Side-chain replacements in a minibinder against an Odoribacter protein

The target is a phage integrase SAM-like domain-containing protein from Odoribacter, possibly a single domain of it.

Target sequence: MNKEIMKSYYPYDLRVINPSTSSTIYRIKMFDTETYFLEDSWHREIEISYKDTNYKPVLYSLNQLDSYIKVKGGISINFLDIISKLLTDYFSLIQVDPGNKWIKEILFNYFQNKSTVPFTHKIMKAIYNLLYRFHFDLDHLIESGEAIDAITLRVNPYDFYPINW

Starting binder, a helical protein of 91 residues: PRQELKDVLRNLAGIIQLRRDAVASGGKEGAKKARFYLHDIKQSIREILEDFKDELSEENANLLSQILSEIEASGEATEAQLQTVRKIAAQ

Backbone model:
Amino acid sequence: MNKEIMKSYYPYDLRVINPSTSSTIYRIKMFDTETYFLEDSWHREIEISYKDTNYKPVLYSLNQLDSYIKVKGGISINFLDIISKLLTDYFSLIQVDPGNKWIKEILFNYFQNKSTVPFTHKIMKAIYNLLYRFHFDLDHLIESGEAIDAITLRVNPYDFYPINW
Amino acid sequence: PRQELKDVLRNLAGIIQLRRDAVASGGKEGAKKARFYLHDIKQSIREILEDFKDELSEENANLLSQILSEIEASGEATEAQLQTVRKIAAQ
Repeated sequence: MNKEIMKSYYPYDLRVINPSTSSTIYRIKMFDTETYFLEDSWHREIEISYKDTNYKPVLYSLNQLDSYIKVKGGISINFLDIISKLLTDYFSLIQVDPGNKWIKEILFNYFQNKSTVPFTHKIMKAIYNLLYRFHFDLDHLIESGEAIDAITLRVNPYDFYPINW
Repeated sequence: PRQELKDVLRNLAGIIQLRRDAVASGGKEGAKKARFYLHDIKQSIREILEDFKDELSEENANLLSQILSEIEASGEATEAQLQTVRKIAAQ
């Protein structure tokens, strides 16, 4: 797993699994010099190298931006609905009304084609933080085989939030 | 942070182009979009001047400040301003 990419997801209890060996769901507990410390819901810890290729993060494809996905303990959200409402509410306060459908179209086109977004960098930073919080794949890790698409798993790791985490 | 500034300036240039296209298309929907883009242009320049002052040269910060003042006064974004933003982004 790439350390610098994993740092962006770390505050948000990123799920990590080894699909070859067990159904145990881990989160990243901490980063050490050359290793991750992973912990499960019973606080059992394992240490894996940054160069390990067997343990993989579980992420959502950007194709799911306008779909209902499970986040944090099985709550279902639609990312584009949330962002479109937040931006519409924000712009209504400053007397500019872009409309929900248009905001969704802009965001979808941006993530497909890296088109221009009519938002400031502070707004875009907030959007990126939410993408990491909801575990969207921003670095093509699913396509490269470095991450597992959450929707392909029989049991979605984000449907569950351990009480002791 | 220097690459982040380049990306942000490139997007600012893109917003200016979007506004110019919306004005050229005309109509009620074009005017609505143009107002929205104009707000984004001005706010983007303010945030760039605030957050990237250490990465901007004094000359480039002055150019962006002048562009902001011109847009605030005129309510328009010109081709010359677009080309200036593109030039800064390329540095």

The site centers on target residues Thr116 to Lys125, a loop running into a helix, beside a hydrophobic patch that includes Phe91, Val96 and Trp102. The binder meets it with helices 1 and 2. All structures and binding effects described here are computed, not measured. Each design makes its replacements in the running best, initially the starting binder.

Design 1. Val8Gly/Leu18Ile changes two helix 1 residues that rest on target His121 and Thr116, respectively. Predicted binding is far weaker, and no reliable complex emerges. Glycine removes a packing side chain and may loosen the helix, although isoleucine could share the blame.

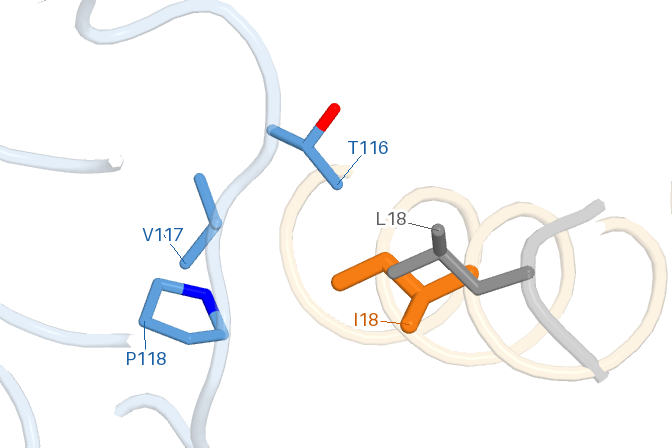
Leu18Ile, with the old side chain in gray, the new one in orange, and target Thr116, Val117 and Pro118 in blue. Each close-up shows one of several predicted models, with close polar atoms joined by dashes; some don't hold up in repeat predictions, and the text doesn't count them.

Design 2. Val8Ile/Asp40Phe alters the valine against target His121 and a helix 2 aspartate against target Pro118. The pair is predicted to improve binding and becomes the running best. Ile8 keeps its partner, while Phe40 reaches target Pro118, Phe119 and Ile123. Added hydrophobic packing probably helps, but neither replacement is tested alone.

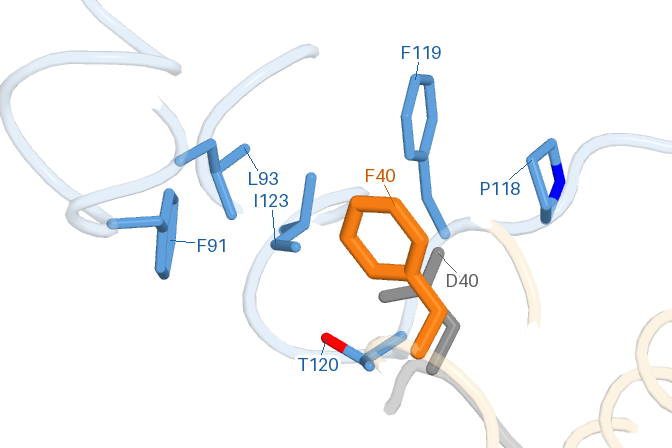
Asp40Phe beside target Pro118, Phe119 and Ile123.

Design 3. Ile8Tyr/Phe36Trp enlarges the residue on target His121 and a helix 2 ring lying among target Val96, Trp102, Ile103 and Pro118. This design is predicted to bind more weakly. Tyr8 still meets the histidine and Trp36 spreads further across the hydrophobic patch, so the contacts do not explain the loss.

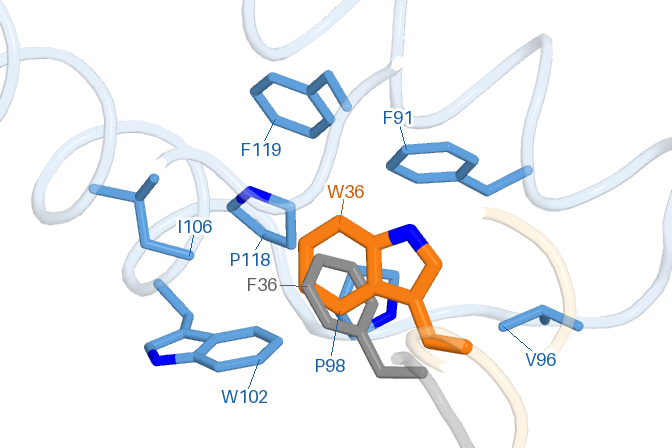
Phe36Trp among target Phe91, Val96, Trp102 and Pro118.

Design 4. Leu5Ile/Leu18Met/Phe36Lys replaces a leucine with no lasting target contact, the leucine on target Thr116, and the ring in the hydrophobic patch. Predicted binding is essentially unchanged, and design 2 remains the running best. Met18 extends to target Val117 and Pro118, while Lys36 lies against target Val96 and Trp102. Lysine's long carbon chain may partly substitute for the ring.

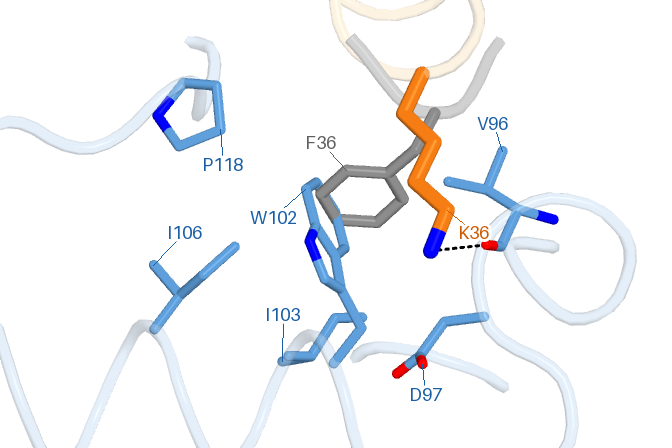
Phe36Lys near target Val96, Trp102 and Pro118.

Design 5. In Asn11Tyr/Phe36Trp/His39Ile, the outgoing asparagine grazes target Val117 and Phe119, and the other two residues share target Val96. The combination is predicted to impair binding severely. Tyr11 hydrogen-bonds to target Tyr110, but Trp36 lacks the contact with target Pro118, and Ile39 only brushes target Val96. Poorer packing may outweigh the new bond.

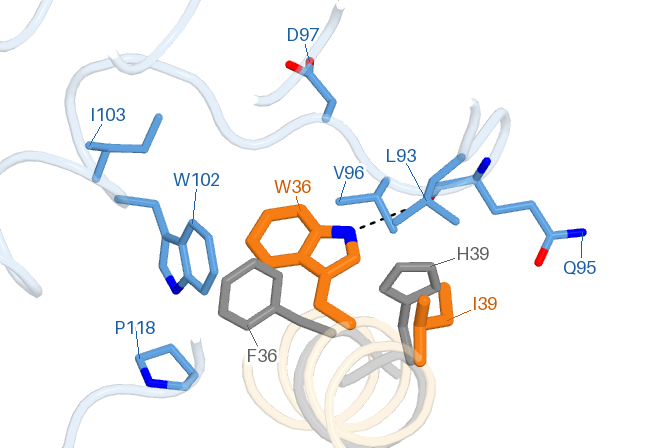
Phe36Trp and His39Ile with target Val96, Asp97 and Trp102.

Design 6. Asn11Tyr/Lys33Tyr changes the same lightly engaged asparagine and a helix 2 lysine on target Trp102. Predicted binding is much weaker, with no dependable placement of the binder. Tyr11 is shared with design 5, suggesting that a bulky ring fits poorly beside the target loop.

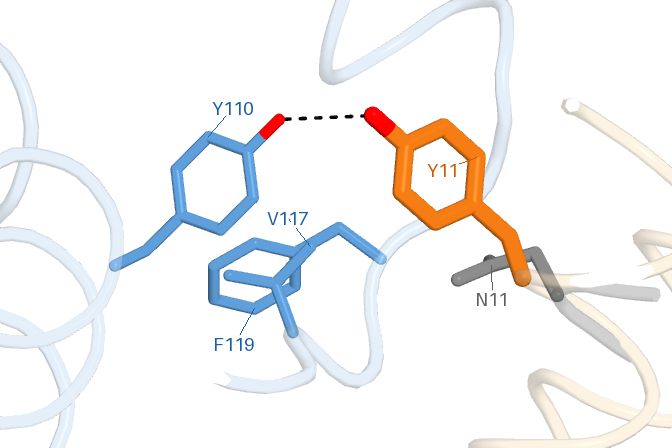
Asn11Tyr beside target Tyr110, Val117 and Phe119.

Design 7. Asn11Met/Phe40Met/Glu47Tyr replaces that asparagine, the ring on target Pro118, Phe119 and Ile123, and a helix 2 glutamate that hydrogen-bonds to target Thr120 and the Lys122 backbone. The design is predicted to bind far more weakly. The binder shifts, both methionines meet target Phe91, and Tyr47 merely skims target Tyr90. Losing the glutamate's bonds plausibly releases an anchor.

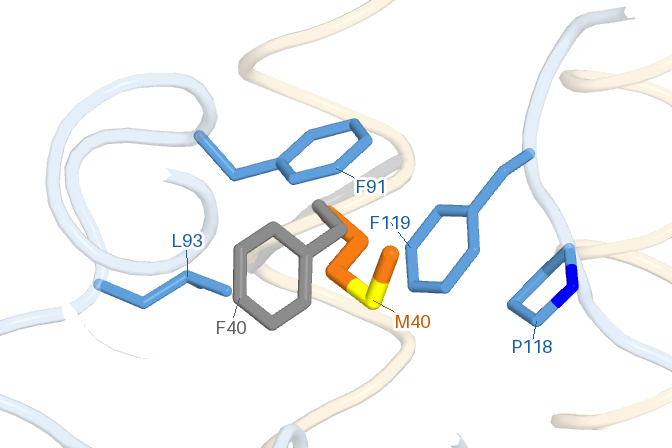
Phe40Met near target Phe91 and Leu93, with the old binder laid onto the new pose.

Design 8. Phe36Tyr/Phe40Tyr/Asp51Leu adds hydroxyls to two rings on target Pro118 and removes an aspartate that hydrogen-bonds to target His121 and forms a salt bridge with target Lys122. Predicted binding is weaker. Both tyrosines stay packed, and Tyr36 bonds to the target Pro118 backbone, but Leu51 finds no lasting partner. The missing polar contacts are a likely cost.

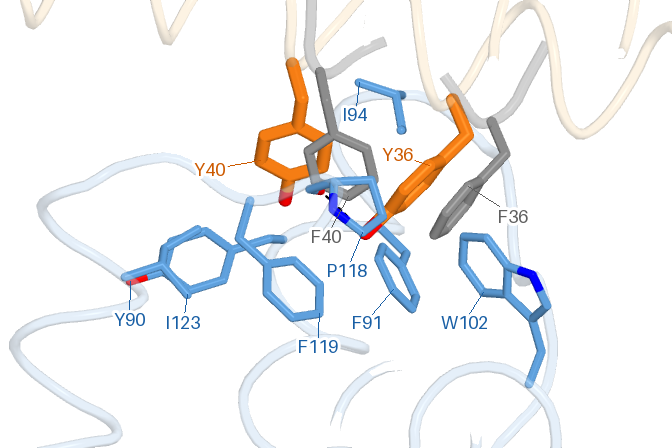
Phe36Tyr and Phe40Tyr among target Phe91, Trp102, Pro118 and Phe119.

Design 9. Lys32Met/Glu47Tyr changes a lysine without a regular target partner and the glutamate bonded to target Thr120 and Lys122. These replacements are predicted to impair binding greatly. The binder moves, Met32 meets target Trp102, and Tyr47 touches target Thr120 without hydrogen bonding. As in design 7, a phenol seems a poor substitute for the carboxylate.

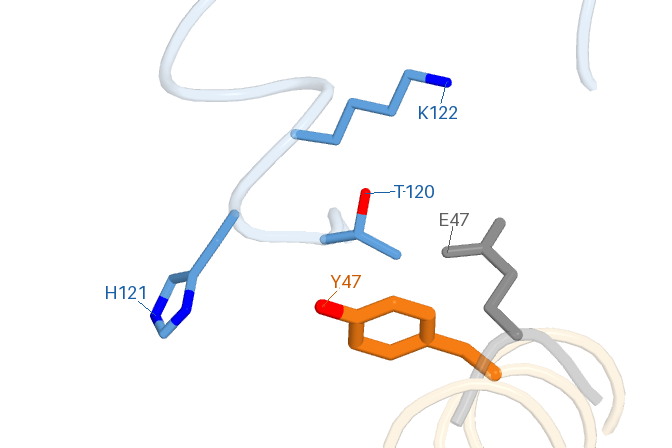
Glu47Tyr beside target Thr120, His121 and Lys122.

Design 10. Ile8Leu/Ile15Leu swaps the helix 1 isoleucines on target His121 and Pro118 for their isomer. Predicted binding is far weaker. The leucines keep those partners, but binder Tyr37 loses target Pro118 and binder Phe40 loses target Ile123. Altered branching on helix 1 may disturb how helix 2 sits.

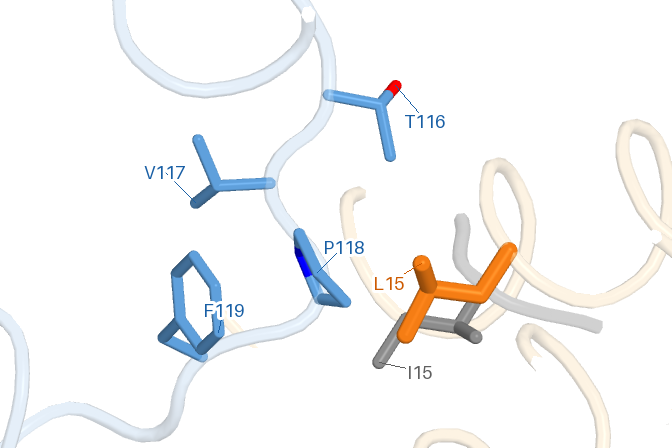
Ile15Leu beside target Thr116 and Pro118.

Design 11. Leu18Ile/Glu29Lys/Asp51Pro replaces the leucine on target Thr116, a glutamate with no persistent target contact, and the aspartate linking target His121 and Lys122. The design is predicted to bind much more weakly, and its docking is uncertain. Proline removes the carboxylate and probably distorts helix 2, though Ile18 also appears in the similarly poor design 1.

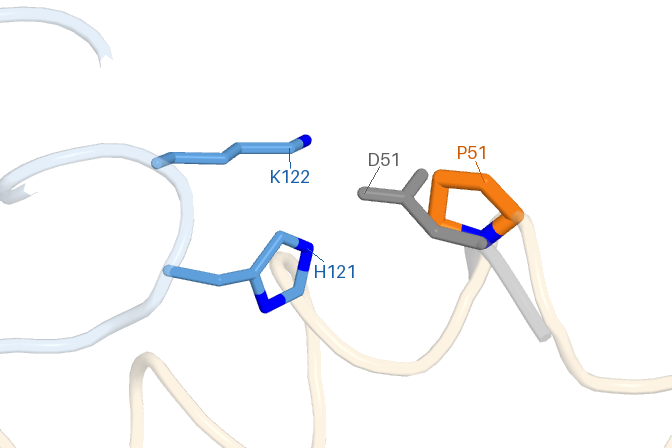
Asp51Pro near target His121 and Lys122, with the variant laid onto the earlier design's pose.

Design 12. Leu9Phe/Asp51Glu/Val85Met lengthens that same aspartate and changes two residues that do not regularly touch the target. Weaker binding is predicted. The binder repositions, and Glu51 makes only glancing contact with target Lys122. Reach may matter as well as charge, although the other replacements could alter the binder's own packing.

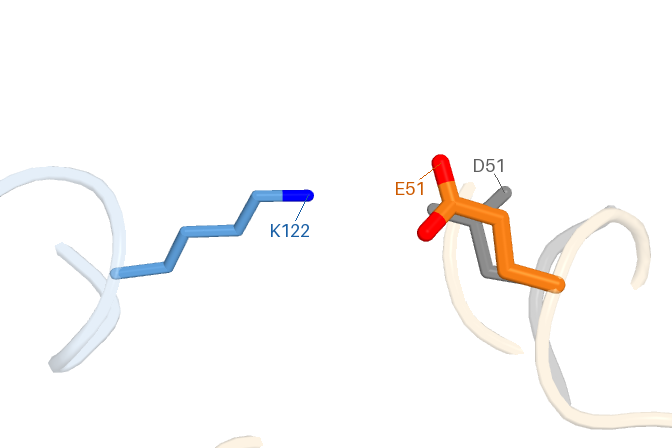
Asp51Glu near target Lys122, with the old binder laid onto the new pose.

Design 13. Lys33His/Gly75Asp/Leu82Lys changes the lysine on target Trp102, along with a loop residue and a helix 4 residue that lack stable target contacts. Predicted binding is stronger, making this the running best. His33 stays on the tryptophan, Asp75 and Lys82 remain unengaged, and binder Phe40 gains target Thr120. Ring-against-ring packing may help, but the contacts single out no cause.

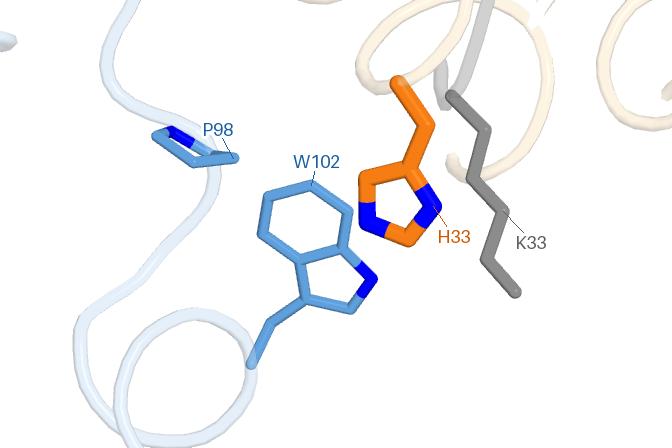
Lys33His beside target Pro98 and Trp102.

Design 14. Phe40Ser/Glu59Asp removes the ring touching target Phe91, Pro118, Phe119, Thr120 and Ile123, and shortens a helix 3 residue outside the interface. Predicted binding stays about level, so design 13 is kept. Ser40 hydrogen-bonds to the target Pro118 backbone, which may offset the lost packing.

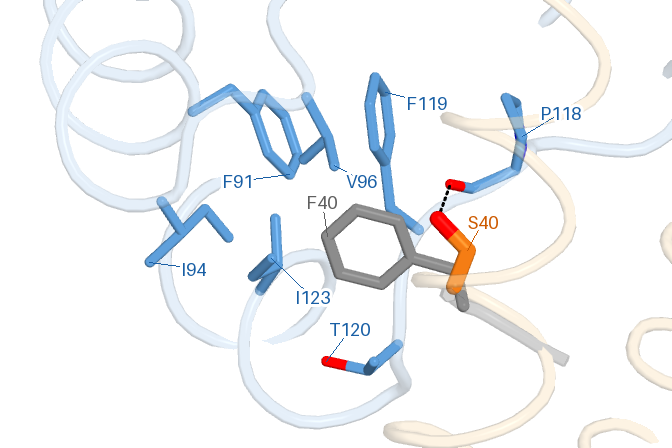
Phe40Ser among target Phe91, Pro118, Phe119 and Thr120.

Design 15. Leu18Lys/Arg19Tyr/His33Gln replaces the leucine on target Thr116, its unengaged neighbor, and the histidine on target Trp102. Together they are predicted to impair binding. Lys18 retains the threonine, but neither Tyr19 nor Gln33 holds a target contact, and binder Phe40 leaves target Thr120. Reduced packing along helix 2 may contribute.

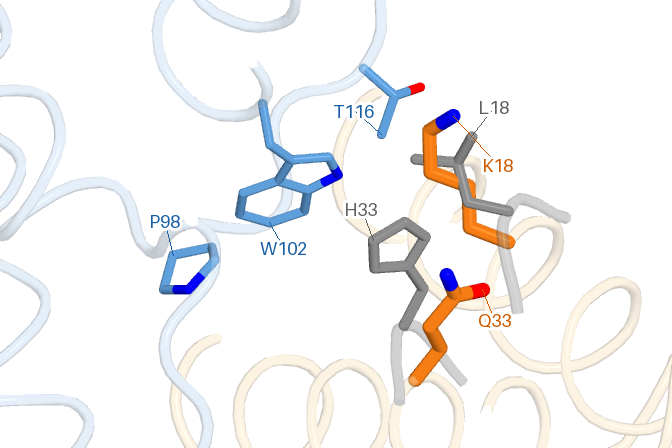
His33Gln and Leu18Lys with target Pro98, Trp102 and Thr116.

Design 16. Phe36Lys/Phe40Asp puts charged residues in place of two rings that cover the target's hydrophobic patch, Pro118 and Phe119. The design is predicted to bind more tightly and becomes the running best. Lys36 and Asp40 scarcely reach target Pro118 and Thr120, respectively. Instead the binder shifts: its His33 and Tyr37 leave target Trp102, its Arg2 meets target Ile5 and Ser8, and its Gln3 backbone hydrogen-bonds to target Asp139. The gain probably comes from this new placement more than from direct contacts of the new side chains.

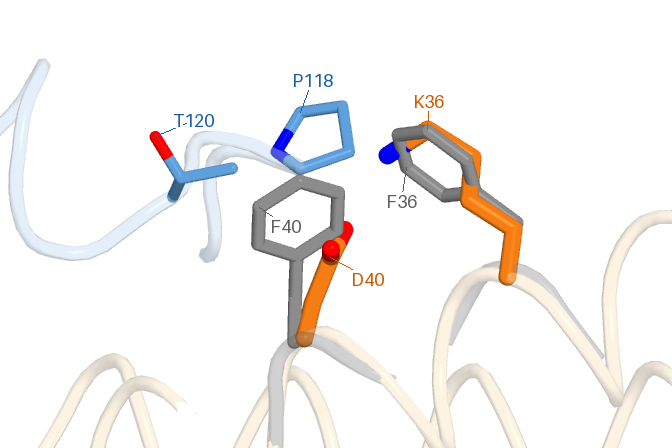
Phe40Asp and Phe36Lys near target Pro118 and Thr120, with the old binder laid onto the new pose.

Design 16 is the best overall, with far stronger predicted binding than the start. It carries Val8Ile/Lys33His/Phe36Lys/Gly75Asp/Leu82Lys, and position 40 has returned to aspartate.

Final sequence: PRQELKDILRNLAGIIQLRRDAVASGGKEGAKHARKYLHDIKQSIREILEDFKDELSEENANLLSQILSEIEASDEATEAQKQTVRKIAAQ

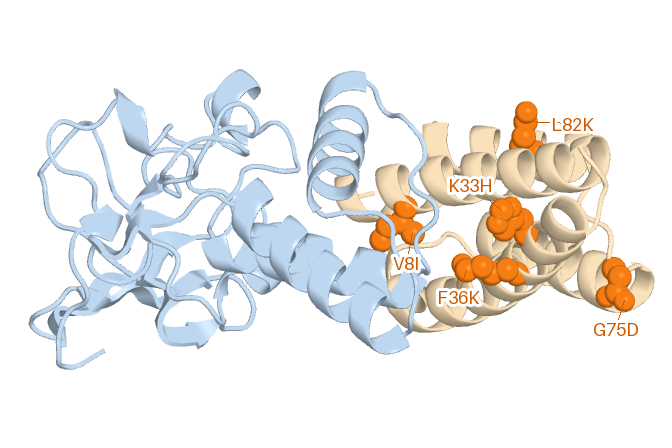
The whole final complex, with the target pale blue, the binder pale orange, and side chains that differ from the start as orange spheres.

The predictions favor a binder whose N-terminus and first helix carry much of the interface. Polar side chains suit the start of the chain: alongside Arg2 and Gln3, binder Glu4 forms a salt bridge with target Lys125 and a hydrogen bond with target Tyr132, and binder Asp7 bonds to target Tyr128. Further along, the favored residues are isoleucine at 8 against target His121 and Met124, a compact asparagine at 11 bonding to the target Val117 backbone, and leucine at 18 on target Thr116 and Pro118. On helix 2, binder Ser44, Glu47, Ile48 and Asp51 gather around target His121, while binder Phe52 rests on target Lys125. Binder positions 36 and 40 need not be aromatic, and the best modelled complex has lysine and aspartate there.

The predictions disfavor designs with glycine, tyrosine or leucine at binder position 8, larger residues at 11, isoleucine at 18, larger rings at 36, tyrosine at 47, or any tested replacement of Asp51. Each was tried alongside other replacements and before the final shift in placement, so these cautions are inferences from combined effects.